# A nanobody on the strands of a macroglobulin domain

The surface this nanobody covers is a patch of β-strands, with aliphatic side chains at its center and charged and polar groups around the rim. It belongs to a macroglobulin domain-containing protein from unclassified Acidobacteriota.

Target sequence: MTRRPIAWLAIPALLLTAGAAPGGARDVVEIVLYRQYFPAPATVRFMVAVQPNADNRMLRIEADSTDMFRSSEVSLSGAGEKRLHSFTYTGLPAGSYTLRAQVYSTRDLRGTATSTLTVTGTGVR

Starting nanobody: QVQLVESGGGLVQPGRSLRLSCAASGYTLSLGSTAWYRQAPGKQRELVASIFRKGLLLYADSVKGRFTISRDNGKNTVYLQMNSLKPEDTAVYYCNVILNDYWGQGTQVTVSS

Predicted starting complex, target first:
Amino acid sequence: MTRRPIAWLAIPALLLTAGAAPGGARDVVEIVLYRQYFPAPATVRFMVAVQPNADNRMLRIEADSTDMFRSSEVSLSGAGEKRLHSFTYTGLPAGSYTLRAQVYSTRDLRGTATSTLTVTGTGVR
Amino acid sequence: QVQLVESGGGLVQPGRSLRLSCAASGYTLSLGSTAWYRQAPGKQRELVASIFRKGLLLYADSVKGRFTISRDNGKNTVYLQMNSLKPEDTAVYYCNVILNDYWGQGTQVTVSS
Repeated sequence: MTRRPIAWLAIPALLLTAGAAPGGARDVVEIVLYRQYFPAPATVRFMVAVQPNADNRMLRIEADSTDMFRSSEVSLSGAGEKRLHSFTYTGLPAGSYTLRAQVYSTRDLRGTATSTLTVTGTGVR
Repeated sequence: QVQLVESGGGLVQPGRSLRLSCAASGYTLSLGSTAWYRQAPGKQRELVASIFRKGLLLYADSVKGRFTISRDNGKNTVYLQMNSLKPEDTAVYYCNVILNDYWGQGTQVTVSS
């Protein structure tokens, strides 16, 4: 009985998927929110999870609404980088926001994640 | 009231396996993102593995290929399958809902001959 090298079967599925999912959010980046509704003026804490990859160079975060736009950029150090990145945006006025997280290599967008949130409040009390 | 209960820890020899469970009540784990952390004596708590709401899986470099995180939505439980255990995996393992202050009380894993 020849032993089939266990090494053929030892490749974890995660290693195969980690290098194969360009453009999609599932294997590159994900936004973590604990709620979708915040009272104005809002303090929004969130995290962005990034699958480490040697090609990662930058994480761009945007909070985008009709009346408000904020962005942040974080340098990524490749395969050894931290996985969870914390962000806090304060003083957000009422509105509907798209949070967007984008991971770039030197030349290319590697993946995008989006989430929506609503800051409630009309100033009428 | 949210509760997270870890189980499945124990004393095992190097090279053996354990499966940890994190069962939730008062919170639906599939609506959030869940992480396993560990803390060895005298060390800072470190992230081990995470399963995110939309399917992203993350692992610490020290456990890649040996540990697998998974979620059973029907049981409202997140698992950590730990294979090929090493003495340096000895720690208290904690379950956490990411961005929330929901933590379990921890389960001890000890790997020694």

Residues are numbered sequentially along each chain, not by an antibody scheme. Every structure here, and every gain, loss or tie, is a computed estimate rather than a measurement.

At the start, CDR2 runs past target residues E30, Q51 and R83, making backbone hydrogen bonds, while CDR3 rests on the area around target V32. Framework residue D61 forms a salt bridge with target R83. Each candidate is made from the incumbent, the best design so far, and compared with it.

## The flanks and center of the patch

The first candidate carries Y59→F and N100→L. Binder Y59 makes a backbone hydrogen bond to target R83, and N100, in CDR3, only grazes target Y34. Predicted affinity is higher, and both mutations are kept. F59 retains the hydrogen bond, which does not need the tyrosine hydroxyl, and L100 now packs on target Y34. Leucine plausibly suits an aromatic ring better than a polar amide does, though the two mutations share the credit.

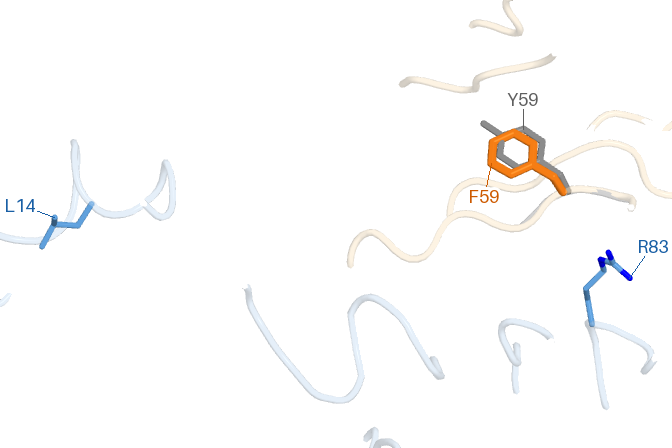
Y59→F near target L14 and R83, with the old side chain gray, the new one orange and target residues blue. The close-ups each come from a single predicted structure, whose polar contacts are dashed; the description keeps to bonds found in a majority of the models.

The next candidate combines F52→G and V97→I. Binder F52 lies against target E30, V32, A49 and L84, whereas V97 has no lasting contact. The calculation favors this pair, which becomes part of the incumbent.

G52 just brushes target E30, and I97 just brushes target Y34. Elsewhere, binder S33 now packs on target V32, and both S33 and I98 gain backbone hydrogen bonds to target Y34. Binder K54 loses its hydrogen bond to the backbone of target T114, and L99 leaves target L33 and M47. Removing the ring may let the loops settle differently, so a side chain with many contacts is not necessarily worth keeping. The separate effect of I97 is unknown.

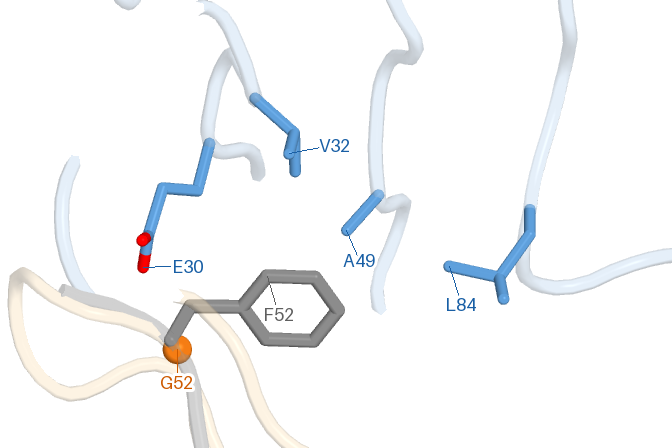
F52→G with target E30, V32, A49 and L84.

## Side chains of the three loops

G55→S and L58→F both fall in CDR2, where G55 has slight contact with target E30 and L58 packs on target A49, Q51 and R83. Predicted affinity is much lower, so the incumbent stays. No reliable pose emerges, leaving no new contacts to read. Serine may restrict a turn that needs glycine's flexibility, or the ring may fit poorly in leucine's place.

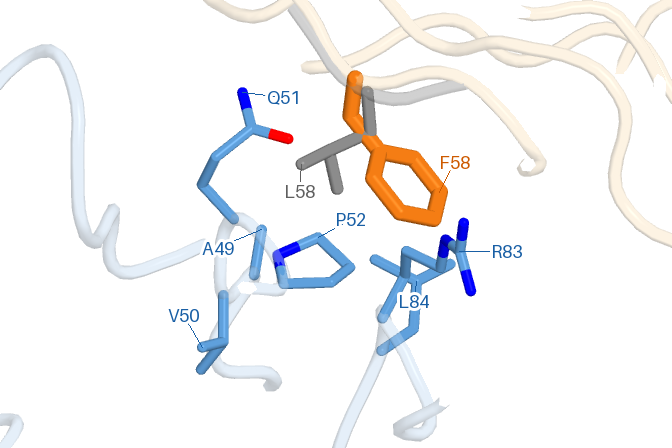
L58→F overlaid on the incumbent's pose, near target A49, Q51 and R83.

Another candidate pairs Y27→S in CDR1 with L99→I in CDR3. Binder Y27 skims target Y34, while L99 sits against target V32, Y34, R45 and F46. This pair is strongly disfavored by the calculation and is dropped. The model cannot place the nanobody with confidence. Isoleucine branches closer to the backbone than leucine and may fit this spot less well, but losing Y27 could also unsettle CDR1.

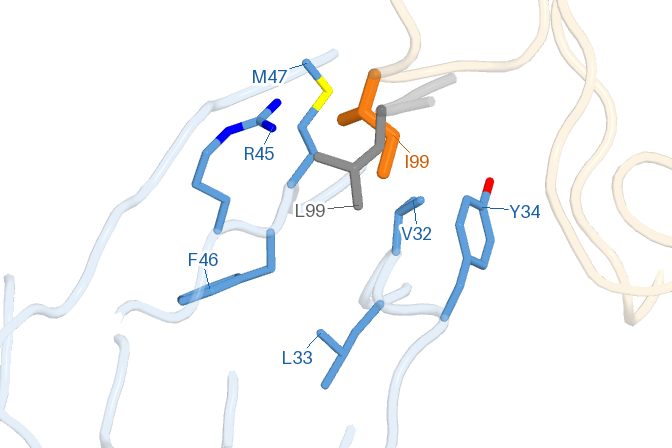
L99→I overlaid on the incumbent's pose, near target V32, Y34, R45 and F46.

L56→F and L58→Y put aromatic rings in place of two leucines. Binder L56 packs on target D27, V29, E30 and A49 and makes a backbone hydrogen bond to E30; L58 covers target A49, Q51 and R83. The incumbent remains, as predicted affinity falls sharply and the pose becomes uncertain. Both leucines meet target A49, so larger side chains might crowd the surface or each other.

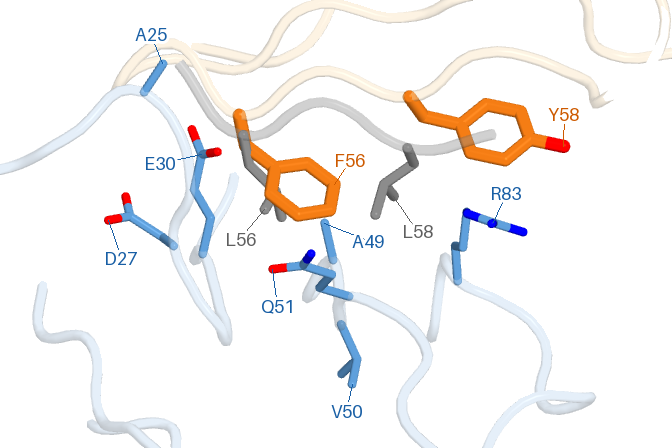
L56→F and L58→Y with target D27, E30, A49, Q51 and R83.

## The CDR2 turn and target E30

R53→H and G55→H alter the turn beside target E30, with which binder R53 shares a backbone hydrogen bond and G55 has only a glancing contact. The calculation disfavors the candidate by a wide margin, and it is set aside. It has no dependable pose. A largely neutral histidine at 53 gives up positive charge near a glutamate, and one at 55 could strain the turn.

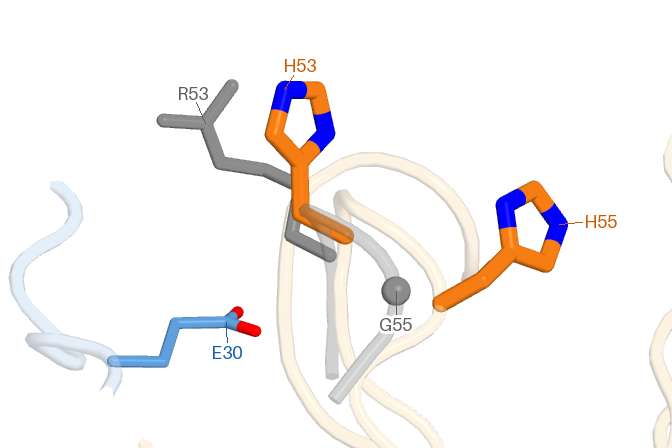
R53→H and G55→H overlaid on the incumbent's pose, beside target E30.

R53→Q comes with L57→T. The original residues make backbone hydrogen bonds, binder R53 to target E30 and L57 to target Q51. Predicted affinity is far lower, and neither mutation is retained. With no trustworthy pose, the cause stays open. Such bonds can in principle survive a change of side chain, so lost charge or altered loop shape may be responsible.

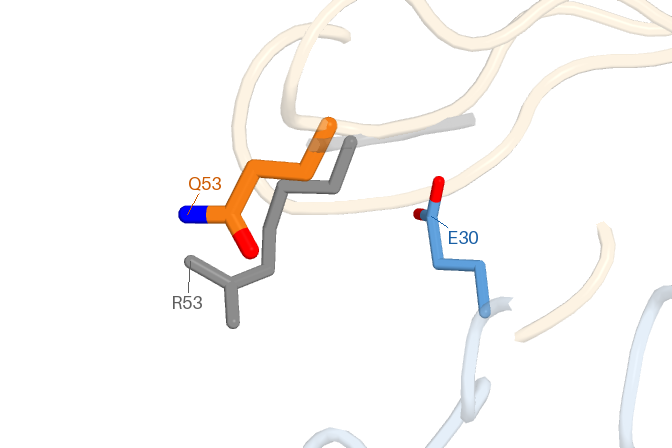
R53→Q overlaid on the incumbent's pose, beside target E30.

The next mutations are T34→I and K54→Y. Binder T34, in CDR1, makes no persistent contact; K54 packs on target E30 and shares a backbone hydrogen bond with it. Predicted affinity is higher, making this the new incumbent. Y54 preserves both interactions and also reaches target P22 and G23. Aromatic rings often pack well on proline and exposed backbone, which may outweigh the loss of lysine's charge. Binder I34 still has no steady contact, so any contribution from it is probably indirect.

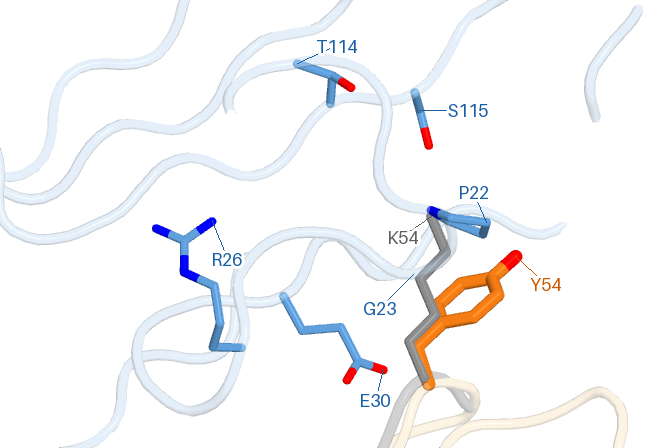
K54→Y with target P22, G23, R26 and E30.

## The strand face from target V32 to R83

G52→M is tried with I98→L. Binder G52 hardly meets target E30, while I98 packs on target V32 and L84 and makes a backbone hydrogen bond to Y34. Predicted affinity is essentially unchanged, and the incumbent stands. M52 packs on target E30 and A49. L98 keeps the hydrogen bond and the L84 contact but exchanges target V32 for M47, and binder I97 loses its packing on target Y34. Gains and losses may cancel. Position 52 can apparently hold a flexible nonpolar side chain, at least alongside L98.

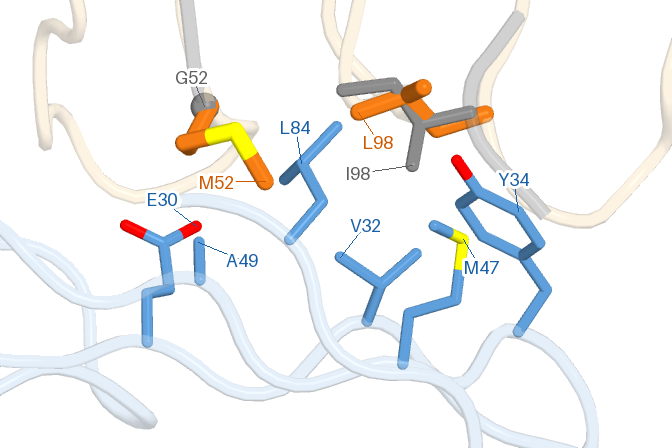
G52→M and I98→L with target E30, V32, Y34, M47, A49 and L84.

G52→R and L58→M replace the glycine near target E30 and the leucine on target A49, Q51 and R83. The calculation strongly disfavors the pair, and it is discarded. No convincing pose is found. Arginine might complement target E30, but it would also bring charge close to nonpolar V32 and A49, and methionine may not reproduce leucine's branched shape.

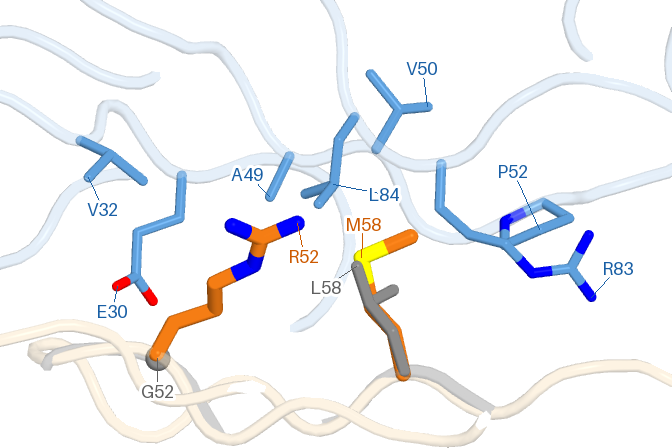
G52→R and L58→M overlaid on the incumbent's pose, near target E30, V32, A49 and R83.

L56→H and L58→I change the leucines that span the target from D27 and E30, across A49, to Q51 and R83. Predicted affinity drops steeply, so the incumbent holds. The binding mode is unresolved. Histidine adds polarity and isoleucine shifts a branch point, and either could spoil a close fit.

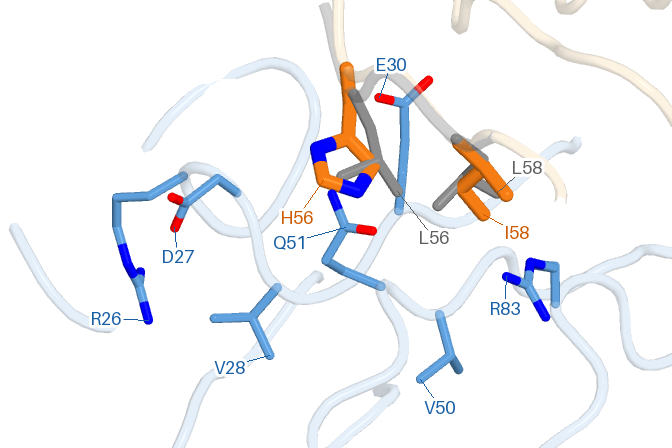
L56→H and L58→I overlaid on the incumbent's pose, near target D27, E30, Q51 and R83.

L56→G and L58→W remove one side chain and enlarge the other, at the same binder positions flanking target A49. This candidate is heavily disfavored by the calculation and goes no further. It too lacks a credible pose. Glycine would probably leave target V29 and A49 less covered, and tryptophan need not fill that gap.

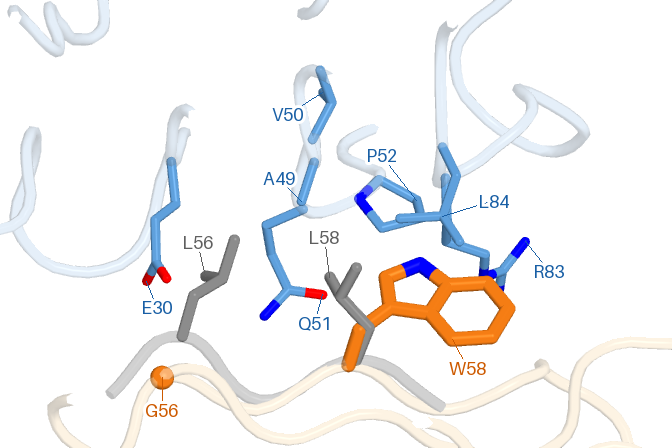
L56→G and L58→W overlaid on the incumbent's pose, near target E30, A49, Q51 and R83.

G52→S is paired with F59→L. Binder G52 sits at the fringe of target E30, and F59 has its backbone hydrogen bond to target R83. Predicted affinity is much lower, and the incumbent is unchanged. The pose is uncertain, and the old contacts do not explain the loss. Since methionine was accommodated at 52, size alone is an unlikely cause; a buried hydroxyl, or loss of the ring's support within the nanobody, might be.

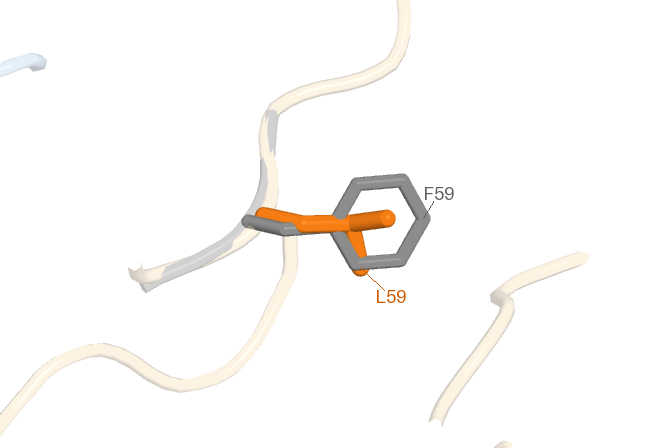
F59→L overlaid on the incumbent's pose, with no target residue close enough to be drawn.

G52→S appears again with L58→Y, changing the light contact with target E30 and the packing on target A49, Q51 and R83. The calculation is strongly against this combination, which is not adopted. The model settles on no clear pose. Each mutation has already featured in a disfavored pair, so both are suspect, but neither is isolated.

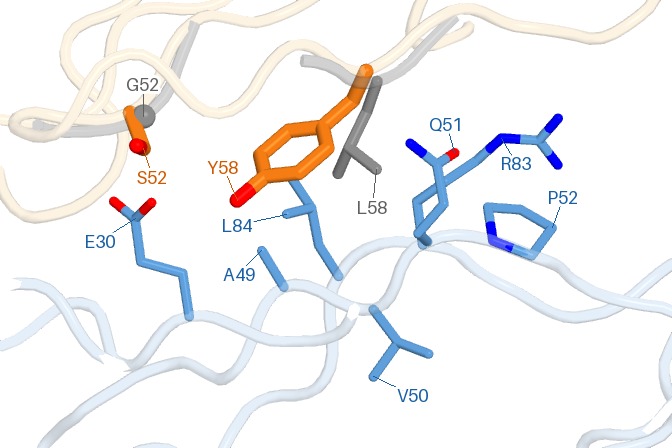
G52→S and L58→Y overlaid on the incumbent's pose, near target E30, A49, Q51 and R83.

## CDR1 and the loops on either side

One candidate joins L31→R to L99→F. Binder L31 lightly touches target Y34, and L99 packs on target V32, Y34, R45 and F46. Predicted affinity is far lower; the incumbent is kept. No pose can be trusted. Together with the isoleucine result, this suggests that position 99 needs leucine's shape as well as its nonpolar character, although arginine in CDR1 could be the cause.

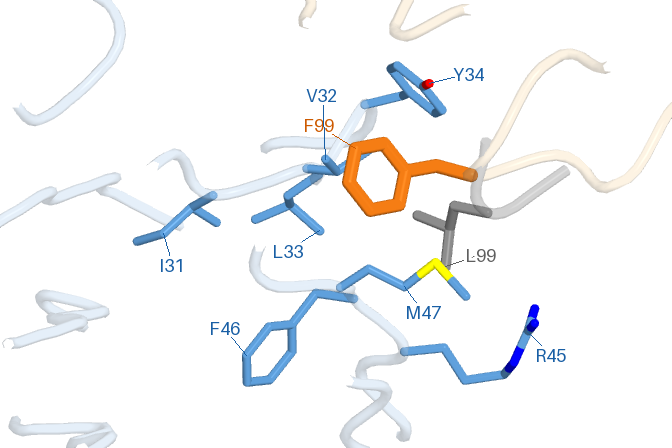
L99→F overlaid on the incumbent's pose, near target V32, Y34, R45 and F46.

L31→Q and G55→P replace binder residues with only marginal contacts, to target Y34 and E30 respectively. The pair is sharply disfavored by the calculation and is left behind. Its placement on the target is unresolved. Proline, like serine and histidine, cannot readily adopt some backbone angles open to glycine, and L31 may help hold CDR1 in shape.

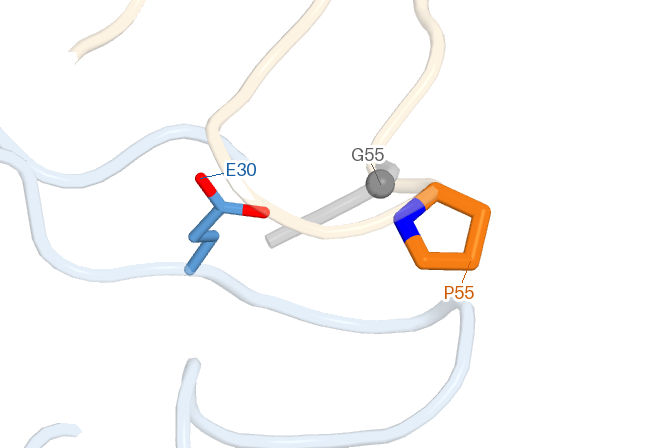
G55→P overlaid on the incumbent's pose, beside target E30.

## What the surface asks of a binder

The best design overall carries T34→I, F52→G, K54→Y, Y59→F, V97→I and N100→L. Its predicted affinity is much higher than that of the starting nanobody, and its interface is modelled with confidence.

Final sequence: QVQLVESGGGLVQPGRSLRLSCAASGYTLSLGSIAWYRQAPGKQRELVASIGRYGLLLFADSVKGRFTISRDNGKNTVYLQMNSLKPEDTAVYYCNIILLDYWGQGTQVTVSS

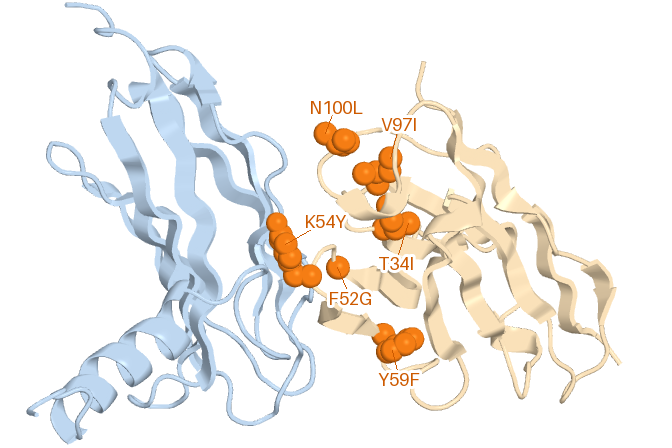
The final complex, with the target pale blue, the binder pale orange and side chains that differ from the start as orange spheres.

The predictions favor a CDR2 whose backbone hydrogen bonds reach target E30, Q51 and R83, with binder D61 supplying a salt bridge to R83. Along this stretch they favor leucines at binder 56 and 58 around target A49, tyrosine at 54 against target P22 and G23, and phenylalanine at 59. Position 52 does well with glycine and can tolerate methionine.

Around target V32 and Y34, they favor an aliphatic CDR3 made of I97, I98, L99 and L100, with binder S33 and I98 making backbone hydrogen bonds to target Y34.

The changes to avoid, on these predictions, are polar residues at binder 31 or 52 and replacements of R53, G55, L56, L58 or L99, even by similar side chains. Every mutation came with a partner, so these cautions apply most firmly to the pairs tried.